# Nanobody replacements at the interface with RelE

The target was the addiction module toxin RelE from Candidatus Pacearchaeota.

Target sequence: MEIKEAKELLEKYSKEDFEFGKLEKYLLNRIKATKEEVVEDLFSLKNLKFVEKQRVNKELRYALFYVYSKRKGRVYIITIRDRLRVITAYPLGRKTLSKYNKKRFKNLEIQ

Starting nanobody, numbered sequentially along the chain: QVQLQESGGGLVQAGGSLRLSCAASERTIDDYDVGWFRQGPGKEREFAAAIGPGGGPTYYADSVKGRFTISRDNDKNTVYLQMNSLKPDDTAVYYCAAGQFFDIDELSEPSSYEYWGQGTQVTVSS

Backbone model:
């Protein structure tokens, strides 16, 4: 999915449309973030570098890859229906960040 | 602490199917990443499939893509590996493993997982 195309889709939503599921506390701890930081990522789209569209069973999902530095990034797995819901999130690891830094991000797959 | 118990292994002819179960006890694993690993005769333990918290996303080794399906039922605190189109090369002891606080690369790394089951033998005859 082209990054410009993904940004246009996501810009239709405000922070009142963003939500977490019951895993919010765990996920924030996993990625070392506050809820406000996640909302800023998803609302501003400033550090959004790559988006992968995924179909899991009958559900369309988006993997939103944010890169903040050569050594730090996050991926949010979201669904979009009436609201933008964060299903799960991960810190990016060394291998994934290396692929981005070498401009090989298209080889990264989340299924 | 999490205790994991695999079941569903056995002997099956090539082309057949098996469904493995990984039942967790002592604690719910809704917020765990769960992986299936396997170790064939004379081989290193290798990644087969993983499933993240919330029932996805799912990840597969290239050798099992399209044939294996990982799923979870959080009400039963259980993760499943549906194995179709089995081949003799799929013969292995299959282990489930659970962990938390992974980065995305750690899902396929056995050393990242904190809790392990004892394994269930799968034998695929030609």
């Amino acid at each position: 999915m082209e990054i410009k195309e993904a940004k246009e889709l996501l810009e239709k939503y405000s922070k009142e449309d963003f939500e977490f599921g019951k895993l919010e506390k765990y996920l924030l701890n996993r990625i070392k973030a506050t809820k406000e930081e996640v909302v800023e990522d998803l609302f501003s789209l400033k550090n959004l570098k790559f988006v992968e569209k995924q179909r899991v069973n009958k559900e369309l999902r988006y993997a939103l890859f944010y890169v903040y530095s050569k050594r730090k990034g996050r991926v949010y797995i979201i669904t979009i229906r009436d609201r933008l819901r964060v299903i799960t999130a991960y810190p990016l690891g060394r291998k994934t960040l290396s692929k981005y830094n070498k401009k090989r991000f298209k080889n990264l797959e989340i299924q | 602490q999490v205790q994991l118990q695999e079941s569903g292994g056995g002997l099956v002819q090539a082309g057949g199917s098996l469904r493995l179960s990984c039942a967790a006890s002592e604690r719910t694993i809704d917020d765990y990443d769960v992986g299936w690993f396997r170790q064939g005769p004379g081989k290193e333990r290798e990644f087969a499939a993983a499933i993240g918290p919330g029932g996805g996303p799912t990840y597969y080794a290239d050798s099992v893509k399209g044939r294996f399906t990982i799923s979870r039922d959080n009400d039963k605190n259980t993760v499943y590996l549906q194995m179709n189109s089995l081949k003799p090369d799929d013969t292995a002891v299959y282990y489930c493993a659970a962990g938390q606080f992974f980065d995305i690369d750690e899902l396929s790394e056995p050393s990242s997982y904190e809790y392990w089951g004892q394994g269930t033998q799968v034998t695929v005859s030609s």

All structures and effects on binding described here were predicted by computer, not measured.

## The CDR loops and the target's helices

The first candidate carried F102L/D105W/E109F in CDR3. Binder F102 had grazed target R30, Y90 and P91, and binder E109 had formed a salt bridge with target K95. Binder D105 had rested against target G93 and K95, hydrogen bonding to the backbone of R94, K95 and T96 and to the T96 side chain. This candidate was predicted to bind far worse than the starting design, which remained the reference. No reliable complex emerged. Removing two acids beside target K95 was a plausible cause, although the effects could not be separated.

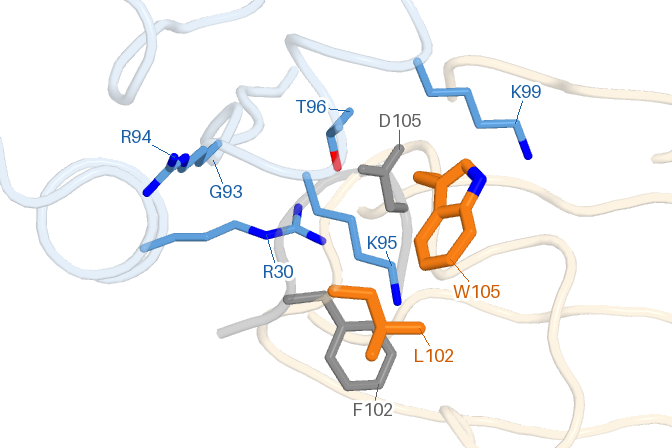
D105W and F102L near target R30 and G93 to T96, with old side chains in gray, new ones in orange and target residues in blue. In every panel, a dashed line is a polar contact in that particular model; the text goes by what most predictions agree on, which may be fewer bonds.

D33E/F102L/D105Y changed two of the same positions along with CDR1's D33, which had made a salt bridge with target R30 and a hydrogen bond to target Y90. The combination was predicted to be strongly deleterious, and its placement was uncertain. Glutamate kept the charge but lengthened the reach, while tyrosine probably could not reproduce the compact hydrogen bonding of D105.

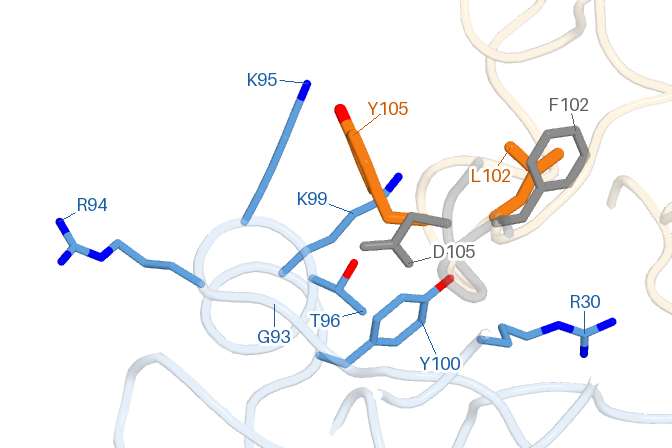
D105Y and F102L near target R30, G93 to T96, K99 and Y100.

In D31E/G54D/Q100R, the original binder residues D31 and Q100 had both leaned on target Y26, and G54 had brushed target L23. The candidate was predicted to bind much worse, with no dependable binding mode. An acid beside a leucine, or an arginine in the region of target R30, might have been unfavorable, but neither was tested alone.

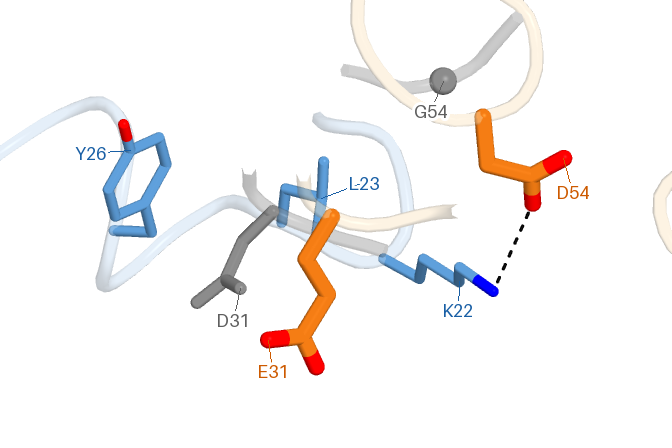
G54D and D31E near target K22, L23 and Y26.

D105R, by itself, replaced the aspartate that had bonded to target R94, K95 and T96. It was predicted to be severely deleterious, and the complex could no longer be modelled with confidence. Those target residues begin a helix, where exposed backbone NH groups favor a negatively charged acceptor. Aspartate probably capped this helix, whereas arginine offered donors and a positive charge.

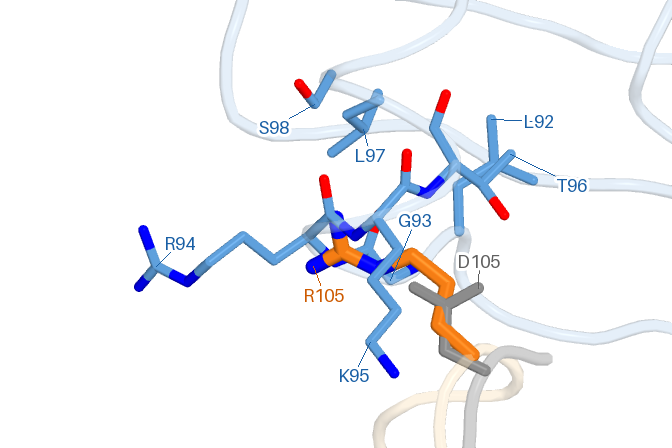
D105R laid onto the reference pose beside target L92 to S98.

D31K/Q100E/D103S altered the two binder residues against target Y26, plus D103, which had lain against target P91 and G93. Binding was predicted to be far worse, and no trustworthy pose was found. The loss of two aspartates near basic parts of the target may have contributed, but the contacts singled out no cause.

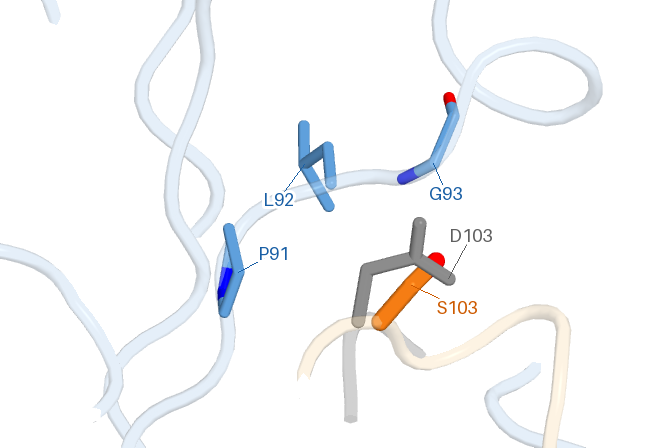
D103S beside target P91, L92 and G93.

## CDR2 and the target's strands

P57F replaced a CDR2 proline that had touched target I77 and Y90. This candidate was predicted to bind better and became the reference. The pose shifted, and the phenylalanine lay against target E52, Q54, R61, Y62, A63 and I77. Neighboring binder T58 gained backbone and side-chain hydrogen bonds to target Q54. The broad ring probably covered strand surface that proline could not reach.

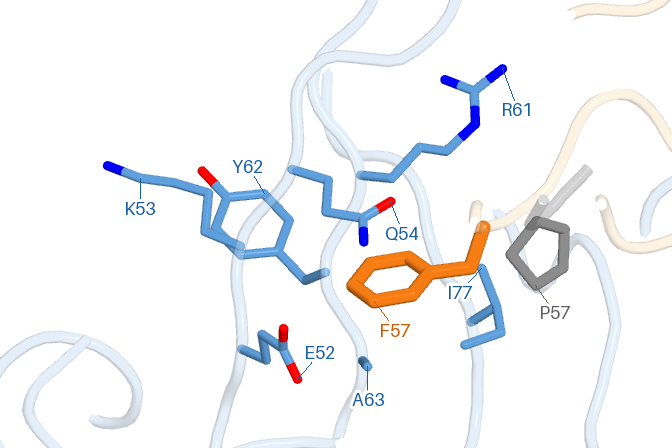
P57F among target E52, K53, Q54, R61, Y62, A63 and I77.

## CDR3 and the surface around target R30

F101R/D105R/S108P came next. In the shifted reference, binder F101 had only skimmed target Y26 and R30, D105 had kept its bonds to the helix, and S108 had touched target I110. The set was predicted to be highly deleterious and gave no credible complex. D105R had behaved the same way alone, so little could be learned about the other two replacements.

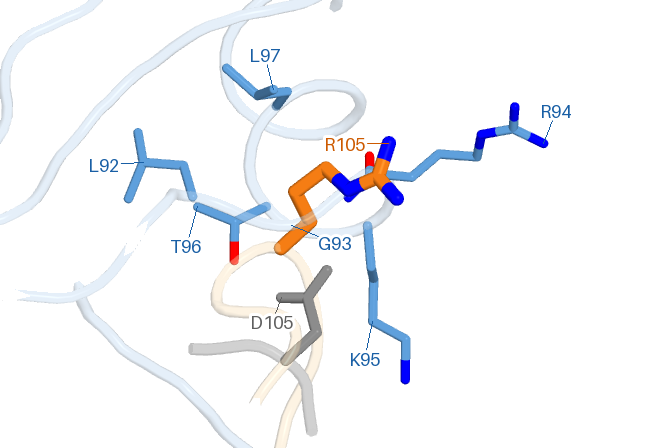
D105R laid onto the reference pose beside target L92 to L97.

F101L exchanged that same phenylalanine, loosely set against target Y26 and R30, for a smaller hydrophobic residue. It was predicted to be beneficial and was carried forward. The backbone of binder L101 hydrogen bonded to target R30, and binder I104 gained contact with target T96, although binder F57 lost touch with target E52, R61 and Y62. Leucine may have let the loop settle more favorably, since the new bond came from the main chain.

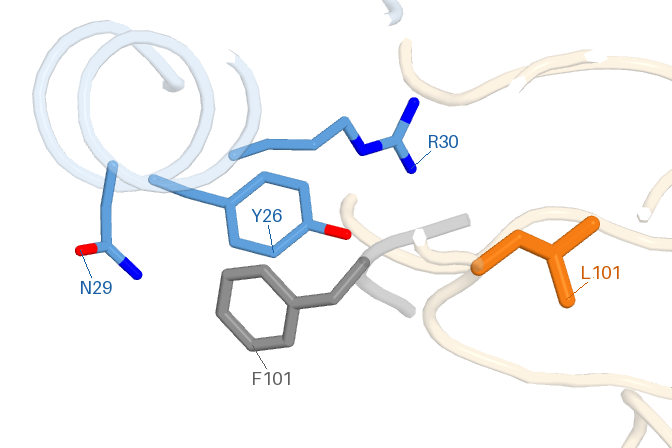
F101L near target Y26, N29 and R30.

S111E changed a CDR3 serine that had made no consistent contact with the target. It was predicted to be neutral and was not kept. The glutamate found no lasting partner either, suggesting that added negative charge did little at this distance from the surface.

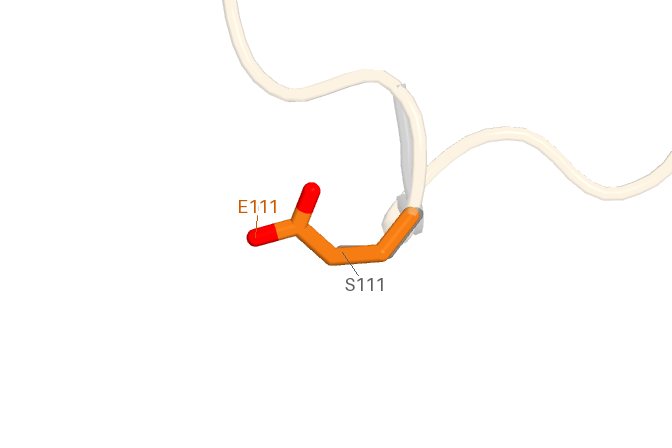
S111E, with no target residue close enough to be drawn.

D33W/L101I/S108D replaced the binder aspartate that had engaged target R30 and Y90, the leucine whose backbone had bonded to R30, and a serine by then without a stable partner. The candidate was predicted to bind far worse, and its position on the target was unresolved. Tryptophan could not supply the salt bridge, and a branched isoleucine might have strained the loop, but these remained untested explanations.

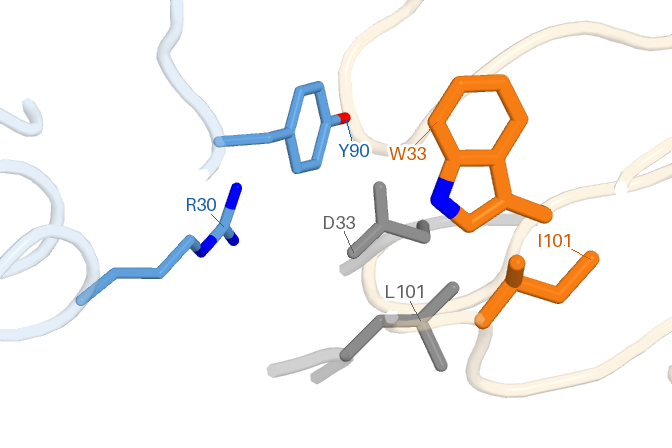
D33W and L101I near target R30 and Y90.

S112A removed a hydroxyl from another CDR3 position that had lacked a persistent target contact. Binding was predicted to be about the same, so the reference stood. Alanine also stayed clear of the target. Binder I104 lost its contact with target T96, apparently at little cost.

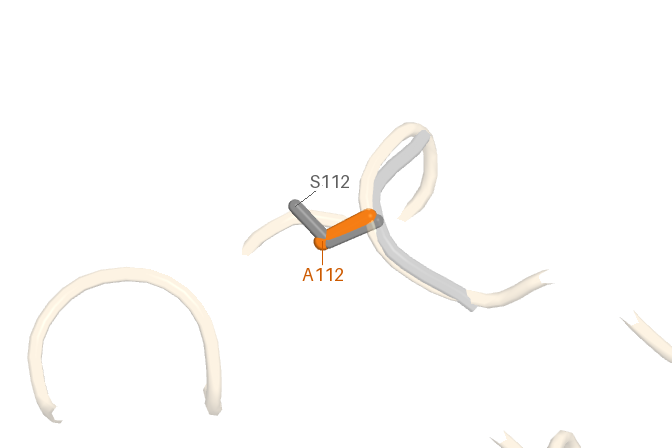
S112A, with no target residue near enough to be shown.

## The hydrophobic face around target I77 and Y90

F57L shrank the CDR2 residue that, in the reference, had covered target Q54, A63, I77, Y90 and I110. It was predicted to bind worse and was dropped. Leucine reached only target I77 and Y90, and binder T58 lost a hydrogen bond to target Q54. Hydrophobicity alone seemed insufficient here without the breadth of the ring.

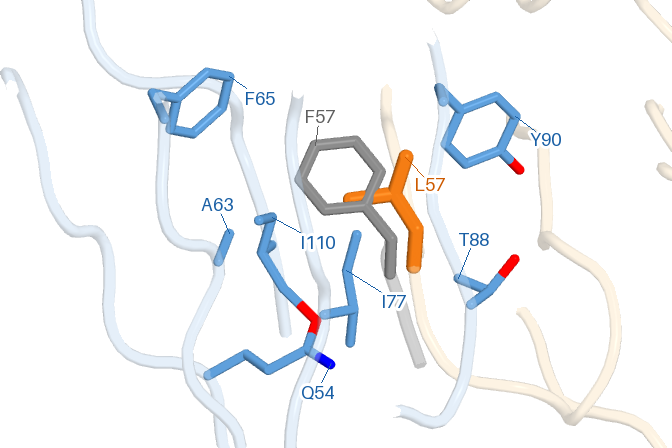
F57L among target Q54, A63, F65, I77, T88, Y90 and I110.

F57P/I104F/L107I exchanged that ring for the original proline and changed two CDR3 residues. Binder I104 had sat against target F65, Y90, L92 and T96, with a backbone hydrogen bond to P91, and binder L107 had touched target Y90. Together the replacements were predicted to be deleterious.

Binder F104 kept the old contacts and added target V75 and L108, while binder I107 added target I110. Binder G55 also bonded to target R61, and binder K65 paired with target E109. However, binder P57 touched only target I77 and T88, and T58 again lost a bond to target Q54. Given the result for F57L, losing the ring probably outweighed any gains.

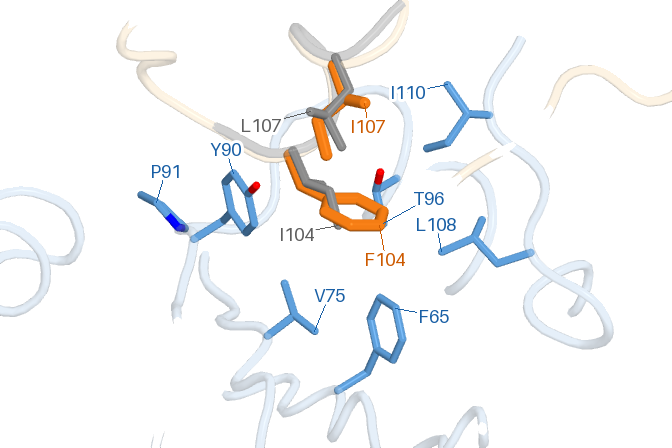
I104F and L107I near target F65, V75, Y90, P91, T96, L108 and I110.

## The helix beginning at target R94, and the surface beside Y90

D105R was then tried alone on the reference containing P57F/F101L, where the aspartate had still bonded to target R94, K95 and T96. Once more it was predicted to bind far worse, without a reliable pose. The changes elsewhere apparently had not relieved the dependence on this helix cap.

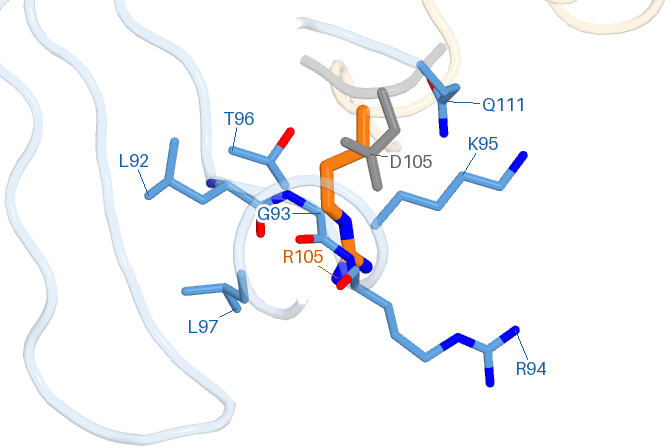
D105R laid onto the reference pose near target L92 to L97 and Q111.

D105N swapped the same helix-bound aspartate for its uncharged amide. The replacement was predicted to be strongly deleterious, leaving the complex poorly defined. Asparagine preserved the size but traded one acceptor oxygen for a donor group. This suggested that the site needed the carboxylate itself, consistent with the results for arginine, tryptophan and tyrosine.

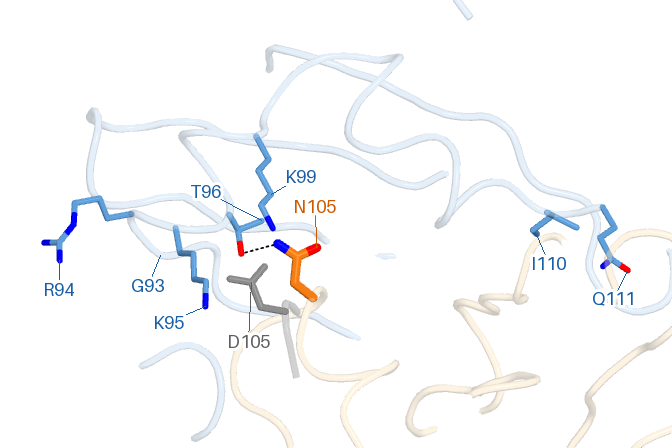
D105N near target G93 to T96, K99, I110 and Q111.

G52V added a side chain to a CDR2 glycine that had lain just within reach of target Y90. The candidate was predicted to bind much worse. Valine did meet target T88 and Y90, binder D31 gained target L23, and binder F57 regained target E52 and R61, while binder L107 lost target Y90. The contacts did not explain so large a penalty, though crowding or backbone strain was possible.

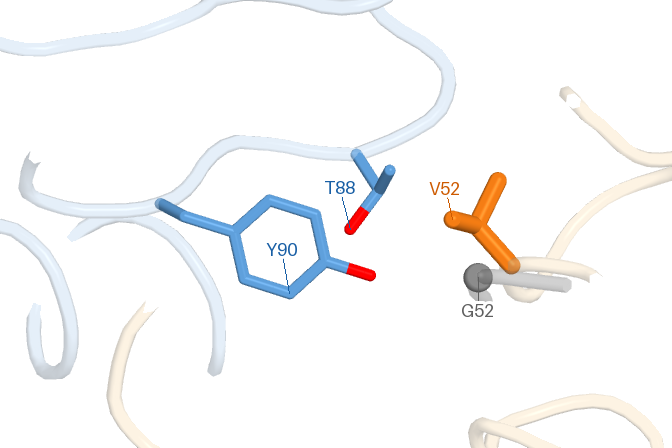
G52V beside target T88 and Y90.

F102V/D105R/L107F replaced binder residues that had, respectively, grazed target R30 and P91, capped the helix, and rested on target Y90. It was predicted to be severely deleterious and yielded no convincing pose. D105R was enough to account for this, masking any effect of its companions.

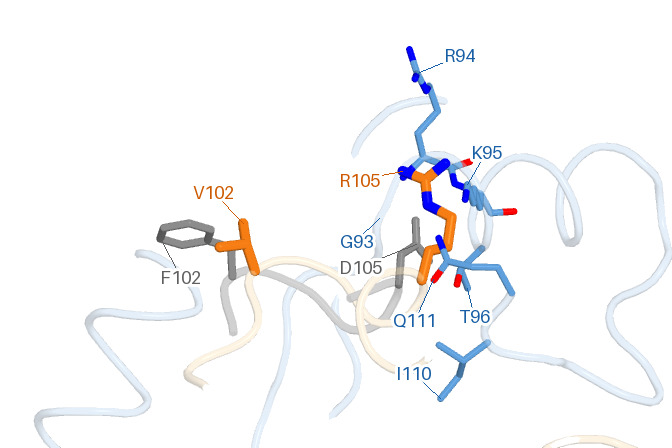
D105R and F102V laid onto the reference pose near target G93 to T96, I110 and Q111.

## CDR3 near the target's tail, and CDR1 near target L23

In F102D/I104F/S112A, binder F102 had been marginally in contact with target R30 and P91, and S112 had lacked a steady partner. Binder I104 had touched target F65, Y90, L92 and T96 and bonded to the P91 backbone. This candidate was predicted to bind better and became the reference.

Binder F104 retained those interactions and extended to target V75, L108 and I110, while D102 remained peripheral and A112 stayed off the surface. Elsewhere, binder F47 met target I110, P53 met target L23, and the G55 backbone bonded to target R61, while L107 left target Y90. Fuller hydrophobic packing by F104 was a likely contributor, and S112A had been neutral alone. Neither I104F nor F102D was isolated, however, so the gain belonged to the combination.

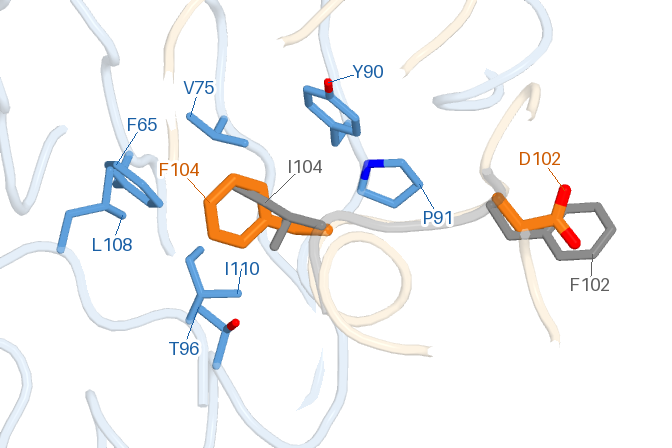
I104F and F102D, shown with target F65, V75, Y90, P91, T96, L108 and I110.

D31G removed a CDR1 side chain that had only brushed target L23 and Y26. It was predicted to be neutral and was not adopted. Glycine kept a faint contact with target L23, suggesting that the aspartate contributed little in this pose.

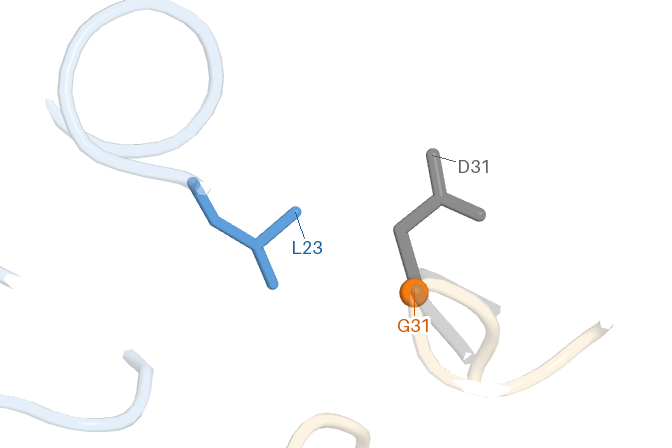
D31G beside target L23.

## What the target wants from a binder

The best design carried P57F/F101L/F102D/I104F/S112A. It was predicted to bind far better than the starting nanobody, with a confidently modelled interface.

Its sequence: QVQLQESGGGLVQAGGSLRLSCAASERTIDDYDVGWFRQGPGKEREFAAAIGPGGGFTYYADSVKGRFTISRDNDKNTVYLQMNSLKPDDTAVYYCAAGQLDDFDELSEPSAYEYWGQGTQVTVSS

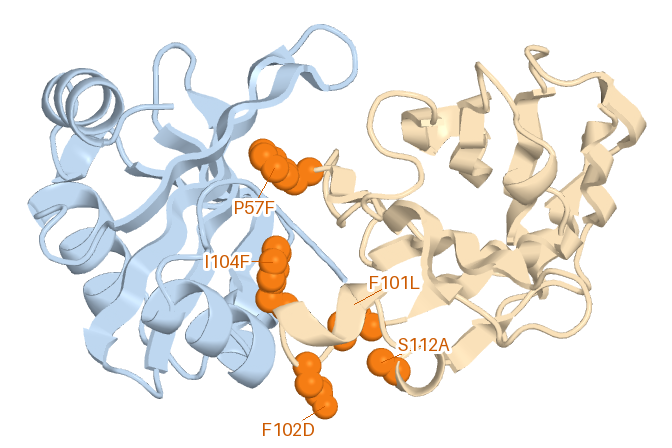
The final complex, with the target in pale blue, the binder in pale orange and side chains differing from the start as orange spheres.

The predictions most clearly favored aspartate at binder position 105, against the start of the target's R94 helix. They also favored phenylalanine at 57 over leucine or proline, spread across the strands around target Q54, A63 and I77, with binder T58 bonding to Q54. Leucine was preferred to phenylalanine at 101, beside target R30. Phenylalanine at 104 suited the hydrophobic patch around target F65, V75, Y90 and L92, though its support came only from a combination.

Binder D33 and E109 retained salt bridges to target R30 and K95, and keeping them seemed prudent, although neither was replaced alone. Binder positions 31, 111 and 112 tolerated the single replacements tried. The predictions argued against losing the carboxylate at 105, shrinking the ring at 57, or putting valine in place of G52.